The target was a DUF305 domain-containing protein from the Patescibacteria group.

Target sequence: MMGGSYTQTRDMDGYSGMHGAMNGMTMGLEGKTGDALDKAFLDGMIIHHEGAVEMAQTLLKGTKRPELIKLGNDIITAQTGEIQMMKDWRSNWFAQ

Starting minibinder sequence: SEILEELAEWFREMKEVEEKILKFLKKSIQKKSDKRLEKIKKLLEGGIEEIEEMIEEIEAEIAS

The two are predicted to dock like this:
């Protein structure tokens, strides 16, 4: 949860997704080996990056300052590119 | 603004989680060489640097 006072217009709740992704990545990696470990890292990283995009989108809604708008757009561009790269790796490495 | 402070806090927490993941990744690679994990490691290292930059920019905005 991103804190109790955040002012979201939708409760899909990037807070919950991001916290869940962070906790899931940390807990889900222990004890795994081989392909399961590689996939767990990759899946966790994809979810984590998706949370970062949601945060950047929230930042853009909350500001008219040009420097923050640029930061948010740069984040979205970089993270979206990395998400696609990791999804391509996942497809190539695990055949689905 | 309140959103800016919440975002800075979230990025700090994200950085902590990513640093923990990086530690596990390095340990896993040390145990057994793994080209897939090396690619993920490089991407994660770059992401941590980006988060540090984002925190600095957000904190500067809060202070202004």
């Amino acid at each position: 949860m991103m804190g109790g006072s955040y002012t979201q217009t939708r409760d899909m709740d990037g807070y919950s997704g991001m916290h869940g992704a962070m906790n899931g990545m940390t807990m889900g990696l222990e004890g795994k080996t081989g392909d399961a470990l590689d996939k767990a890292f990759l899946d966790g990283m994809i979810i984590h990056h998706e949370g970062a995009v949601e945060m950047a989108q929230t930042l853009l809604k909350g500001t008219k300052r040009p420097e923050l708008i640029k930061l948010g757009n740069d984040i979205i561009t970089a993270q979206t590119g990395e998400i696609q790269m990791m999804k391509d790796w996942r497809s190539n490495w695990f055949a689905q | 603004s309140e959103i800016l402070e919440e975002l800075a806090e979230w990025f700090r927490e994200m950085k902590e989680v990513e640093e923990k993941i990086l530690k596990f990744l390095k340990k896993s690679i040390q145990k057994k060489s793994d080209k897939r994990l090396e690619k993920i490691k490089k991407l994660l290292e770059g992401g941590i640097e980006e988060i540090e930059e984002m925190i600095e920019e957000i904190e500067a905005e809060i202070a202004s």

Nothing was tested at the bench; all structures and effects on binding are a model's predictions.

The first design carried p.Ile58Leu, in binder helix 2, where the isoleucine only grazed target Leu71. Predicted affinity was lower, and the starting sequence remained the parent, the best design so far. Leu58 made no lasting target contact, although binder Glu13 now met target Tyr15. These contacts did not explain the loss.

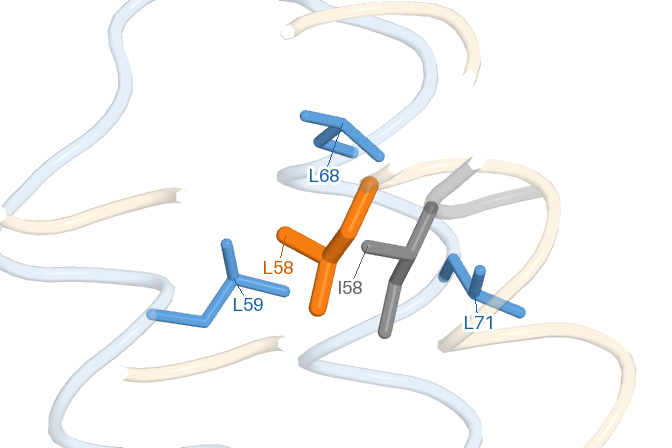
The p.Ile58Leu site with target Leu59, Leu68 and Leu71; close-ups show the old side chain gray, the new one orange and target residues blue. In every panel, a dashed line is a polar contact in that particular model; the text follows the consensus of the predictions, so the two can differ.

The mutation p.Arg36Ser replaced a helix 2 arginine that formed salt bridges with target Asp35 and Asp38, lay against target Trp93 and hydrogen-bonded to its backbone. It was predicted to be strongly deleterious and was dropped. The binder could no longer be placed reliably, probably because serine had neither the charge nor the reach for this acidic patch.

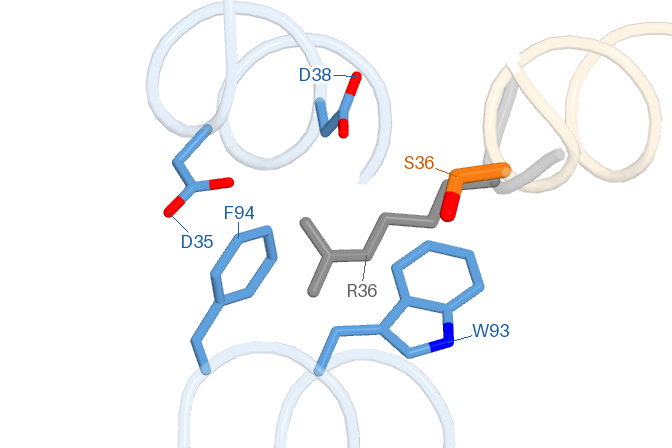
The p.Arg36Ser variant overlaid on the parent's pose, with target Asp35, Asp38 and Trp93.

In helix 1, p.Glu6Ile/p.Leu7Asn/p.Glu18Gln changed residues that respectively brushed target Tyr15, rested on target Met55 and Leu59, and hydrogen-bonded to target His48. Predicted affinity was probably lower, so the parent stayed. Ile6 had no stable contact, Gln18 kept the hydrogen bond, and Asn7 retained Leu59 but lost Met55. A polar amide may have suited that hydrophobic surface poorly, though its effect was not isolated.

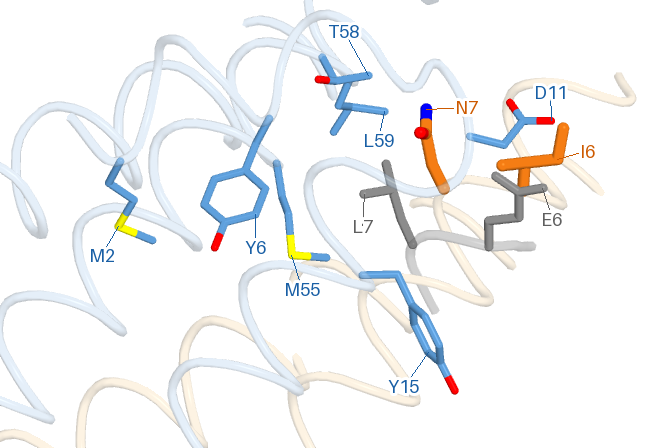
The p.Glu6Ile/p.Leu7Asn sites with target Tyr15, Met55, Thr58 and Leu59.

With p.Glu50Arg, the charge was reversed on a helix 2 residue that hydrogen-bonded to target Gln79 but sat near the like-charged target Glu82. The mutation was predicted to be neutral and was not kept. Arg50 preserved the hydrogen bond, formed a salt bridge with Glu82 and touched target Ala78. The contacts left unclear why the better charge match brought no gain.

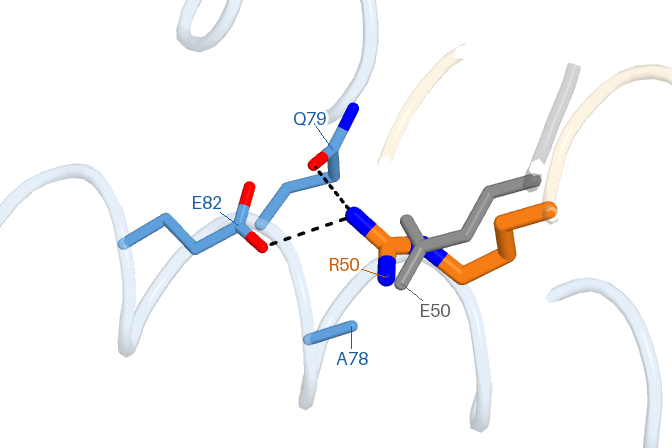
The p.Glu50Arg site with target Ala78, Gln79 and Glu82.

The next design was p.Leu4Tyr/p.Trp10Tyr/p.Ile40Ala. Leu4 had contacted target Leu68; Trp10 had covered target Tyr15, Met18 and Met55; and Ile40 had nestled against target Leu42, Trp89 and Trp93. Predicted affinity was far lower, and the set was discarded. No dependable binding mode emerged. Smaller side chains at 10 and 40 plausibly removed packing from both helices, but no single mutation could be blamed.

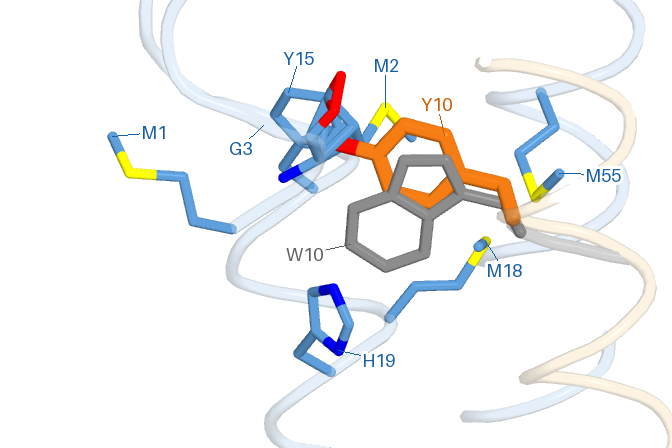
The p.Trp10Tyr site, overlaid on the parent's pose, with target Tyr15, Met18 and Met55.

In helix 2, p.Leu37Arg replaced a leucine lying against target Asp38 and Phe41. This was predicted to be deleterious, and the parent was retained. Arg37 paired with Asp38 and hydrogen-bonded to the backbone of target Gly34, but left Phe41, while binder Glu18 lost target His48. The new polar contacts apparently did not repay what was given up.

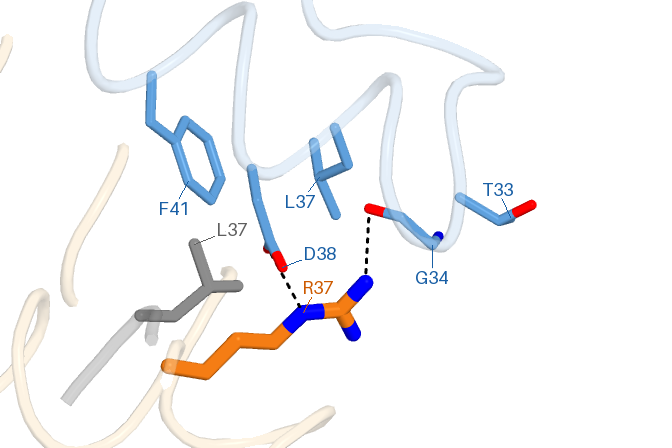
The p.Leu37Arg site with target Gly34, Asp38 and Phe41.

The design p.Glu6Pro/p.Asp34Glu/p.Met54Leu altered both helices and their connecting loop. Glu6 had skimmed target Tyr15, Asp34 had sat near the like-charged target Asp38, and Met54 had contacted target Leu71 and Ile75. The combination was predicted to be strongly deleterious and was set aside. Its placement on the target was uncertain. Proline, lacking a backbone amide hydrogen, may have disrupted helix 1, though the other mutations could have contributed.

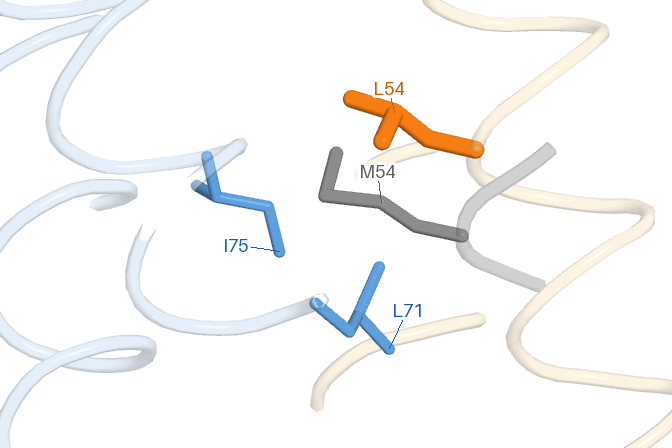
The p.Met54Leu site with target Leu71 and Ile75.

Next, p.Ile3Val/p.Leu7Ile/p.Ile40Phe exchanged hydrophobic residues. Ile3 had only brushed target Gly62, Leu7 had met target Met55 and Leu59, and Ile40 had faced target Leu42, Trp89 and Trp93. Predicted affinity was higher, and this design became the parent. Val3 made no persistent contact, Ile7 kept the leucine's partners, and Phe40 added target Asp38 and Phe41 to those of the isoleucine. Elsewhere, binder Glu18 moved from target His48 to Met45. Fuller packing by the phenyl ring was a plausible cause, although it was never tested alone.

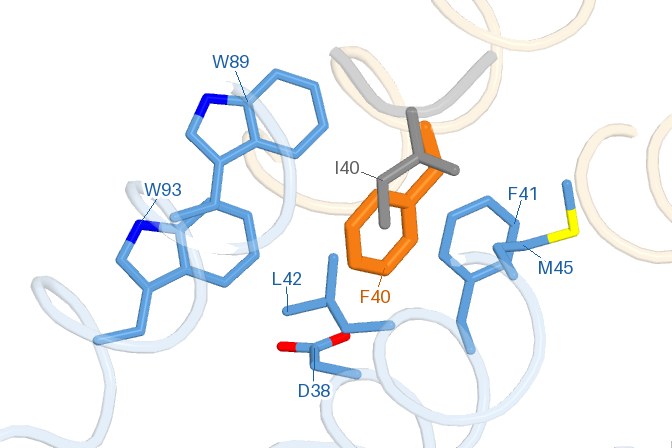
The p.Ile40Phe site with target Phe41, Leu42, Trp89 and Trp93.

The mutation p.Phe40Trp enlarged the ring seated among target Asp38, Phe41, Leu42, Trp89 and Trp93. Predicted affinity was much lower, so Phe40 stayed. The model found no convincing arrangement of the complex, suggesting that a pocket that accepted isoleucine or phenylalanine could not accommodate the bulkier indole.

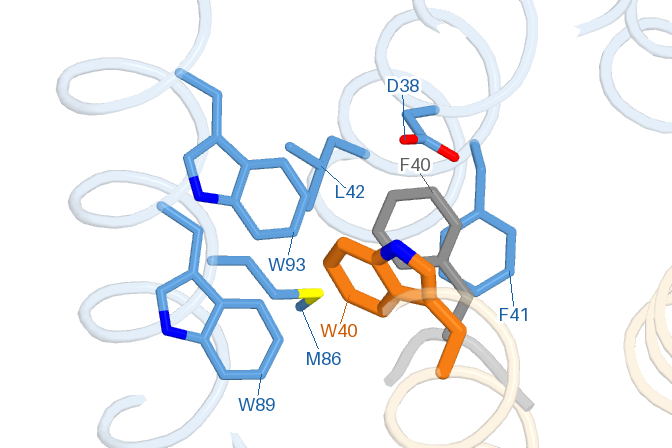
The p.Phe40Trp site with target Phe41, Leu42, Trp89 and Trp93.

The following design carried p.Glu13Arg/p.Leu43Gly/p.Met54Arg. In the parent, Glu13 hydrogen-bonded to target His19; Leu43 touched target Phe41, Glu82, Met86 and Trp89; and Met54 touched target Ile75. The set was predicted to be highly deleterious and was not adopted. No reliable complex was obtained. Glycine probably removed packing and loosened helix 2, while Arg54 put a charge against a hydrophobic surface, but these effects could not be separated.

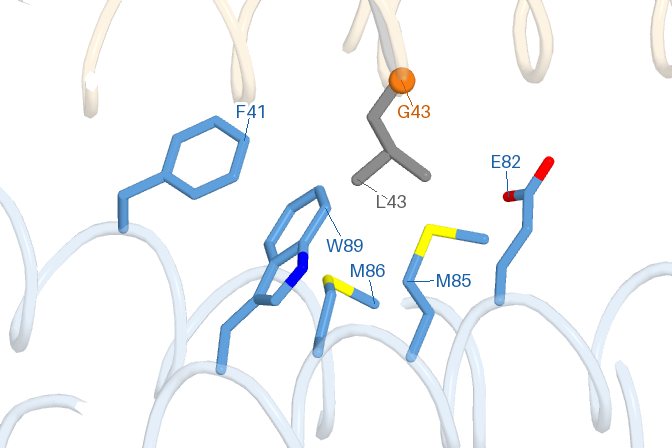
The p.Leu43Gly site, overlaid on the parent's pose, with target Phe41, Glu82, Met86 and Trp89.

Then p.Glu50Arg was tried on the newer parent, in which Glu50 still lay near target Glu82 but no longer hydrogen-bonded to target Gln79. Here it was predicted to be beneficial, and it was carried forward. Arg50 again touched target Ala78, hydrogen-bonded to Gln79 and formed a salt bridge with Glu82. Turning repulsion into attraction likely helped, perhaps more in this background because the outgoing glutamate had no hydrogen bond to offset its charge.

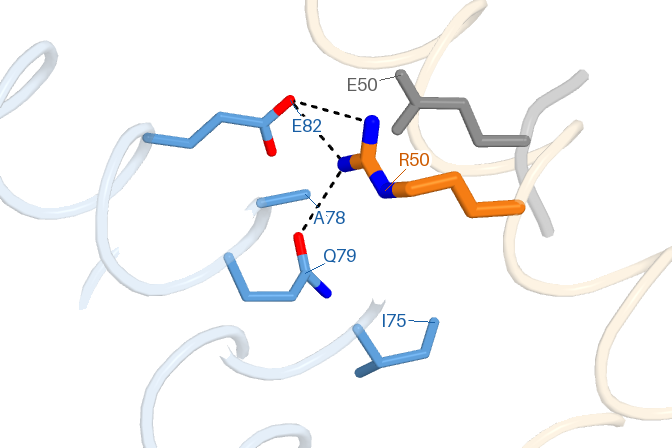
The p.Glu50Arg site with target Ile75, Ala78, Gln79 and Glu82.

In p.Met14His/p.Val17Thr/p.Met54Ile, the old Met14 had contacted target Met22, His48 and Ala52; Val17 had shared Met22; and Met54 had rested on target Leu59, Leu71 and Ile75. Predicted affinity was about the same, and the parent stood. His14 hydrogen-bonded to His48 and Thr17 to target Asn23, but both left Met22, while Ile54 kept the methionine's partners. New hydrogen bonds may have balanced lost packing and the loss of binder Arg50's bond to target Gln79.

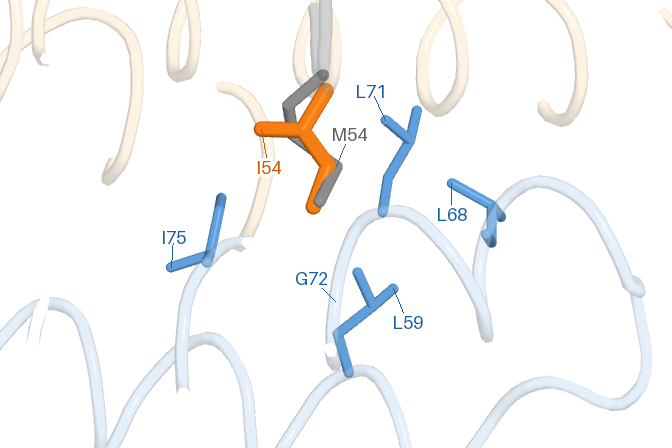
The p.Met54Ile site with target Leu59, Leu71 and Ile75.

The mutation p.Glu16Ser removed a helix 1 charge that had no regular partner on the target. It was predicted to be neutral and was left out. Ser16 also stayed clear of the target, as expected for a position outside the interface.

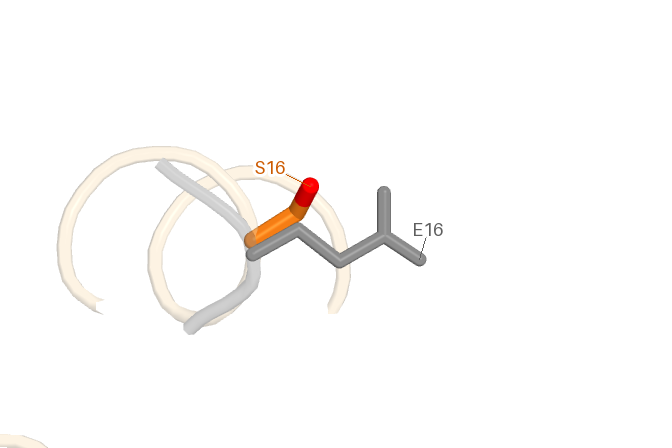
The p.Glu16Ser site, with no target residue near enough to draw.

With p.Glu6Gln, an amide replaced the acid that lightly touched target Tyr15. Predicted affinity was essentially unchanged, and Glu6 remained. Gln6 found no consistent partner; binder Glu13 gained target Tyr15, and binder Met14 lost target Met22. The charge at position 6 seemed to matter little.

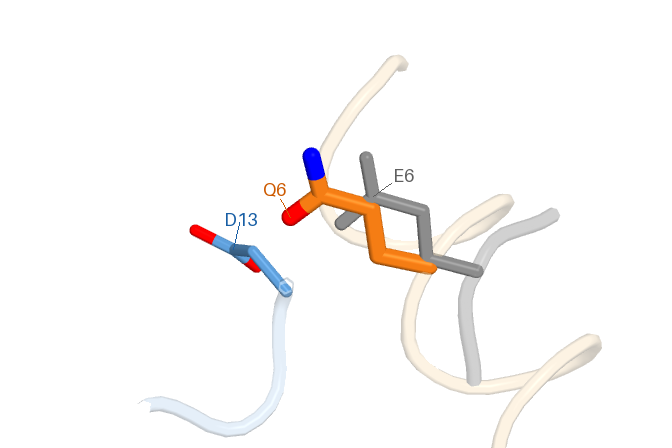
The p.Glu6Gln site with target Asp13.

The design p.Arg36Lys exchanged the basic residue that bridged to target Asp35 and Asp38 and leaned on target Trp93. Predicted affinity was lower, so arginine was retained. Lys36 still touched Asp38 and Trp93 but formed no salt bridge. Together with the larger loss for serine, this suggested that a long, positive side chain helped, but that engaging the aspartates took arginine's broad guanidinium group.

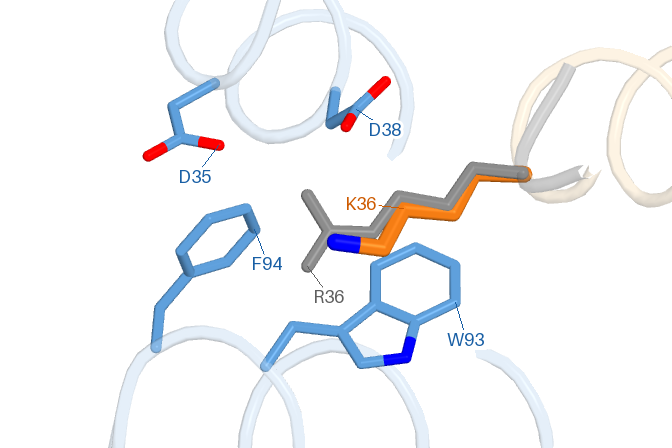
The p.Arg36Lys site with target Asp35, Asp38 and Trp93.

Back in helix 1, p.Glu13Arg/p.Glu16Ser/p.Glu18Asp replaced three glutamates. Glu13 had hydrogen-bonded to target His19, Glu16 had no stable partner, and Glu18 had just reached target Met45 and His49. The combination was predicted to be neutral and was not taken up. Arg13 kept the bond to His19, Ser16 remained free, and Asp18 hydrogen-bonded to target His48. These polar positions appeared tolerant, which pointed to p.Leu43Gly or p.Met54Arg as the likelier cause of the earlier loss involving Arg13.

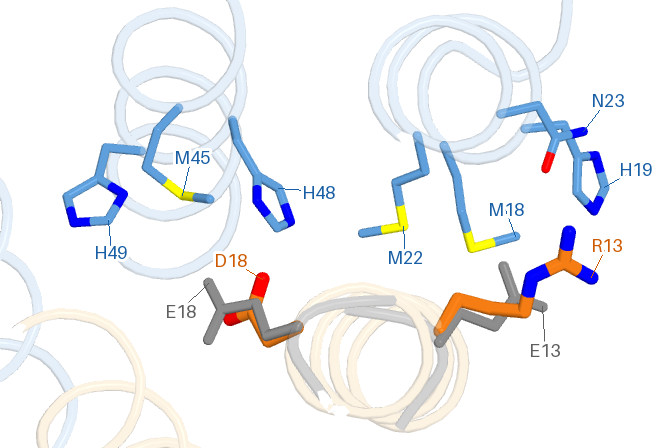
The p.Glu13Arg/p.Glu18Asp sites with target His19, Met45, His48 and His49.

Near the C-terminus, p.Glu61Tyr replaced a helix 2 glutamate that formed a salt bridge with target Arg65 and touched target Leu68. It was predicted to be deleterious, leaving the parent in place. Tyr61 lay against target Arg65, Glu67 and Leu68, but the salt bridge was gone, as was binder Arg50's hydrogen bond to target Gln79. Aromatic packing apparently could not replace the charge pair.

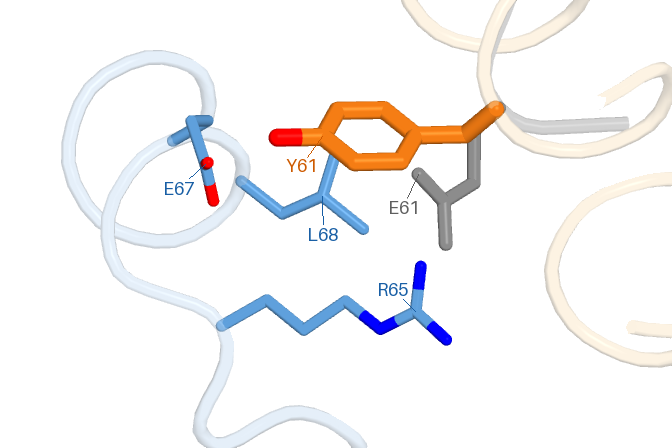
The p.Glu61Tyr site with target Arg65, Glu67 and Leu68.

The best design overall was p.Ile3Val/p.Leu7Ile/p.Ile40Phe/p.Glu50Arg, with a confidently modelled interface and a predicted affinity far higher than that of the starting binder.

Final sequence: SEVLEEIAEWFREMKEVEEKILKFLKKSIQKKSDKRLEKFKKLLEGGIERIEEMIEEIEAEIAS

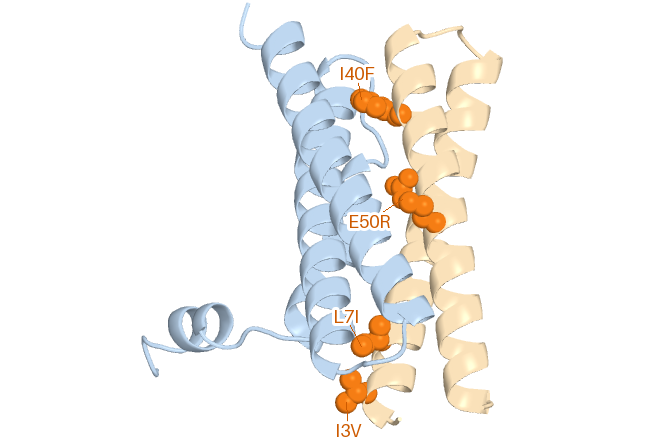
The whole final complex, with the target pale blue, the binder pale orange and side chains that differ from the start as orange spheres.

The predictions favored a hydrophobic face spread over both binder helices. On helix 1, Ile7, Trp10 and Phe11 gathered around target Met55, Met14 and Val17 covered target Met22, and Ile21 reached target Met25, Leu29 and Phe41. On helix 2, Phe40, Leu43 and Leu44 occupied the surface around target Phe41, Trp89 and Trp93, while Met54 covered target Leu59, Leu71 and Ile75. Phenylalanine was the best-supported choice at 40, although it arrived with other mutations, and several of these positions were never varied.

Around that face, the model preferred matched charges: binder Arg36 for target Asp35 and Asp38, binder Glu61 for target Arg65 and, in the background containing Phe40, binder Arg50 for target Glu82. Binder positions 6, 13, 16 and 18 tolerated certain polar replacements, and His14, Thr17 and Ile54 were accepted together, all without predicted gain.

On the binder, the predictions argued against tryptophan at 40, serine or lysine at 36, arginine at 37, tyrosine at 61 and, for unclear reasons, leucine at 58. Less directly, since the evidence came from combined mutations, they disfavored introducing proline or glycine into the helices, shrinking the side chains at 10, 40 or 43, and placing asparagine at 7 or arginine at 54.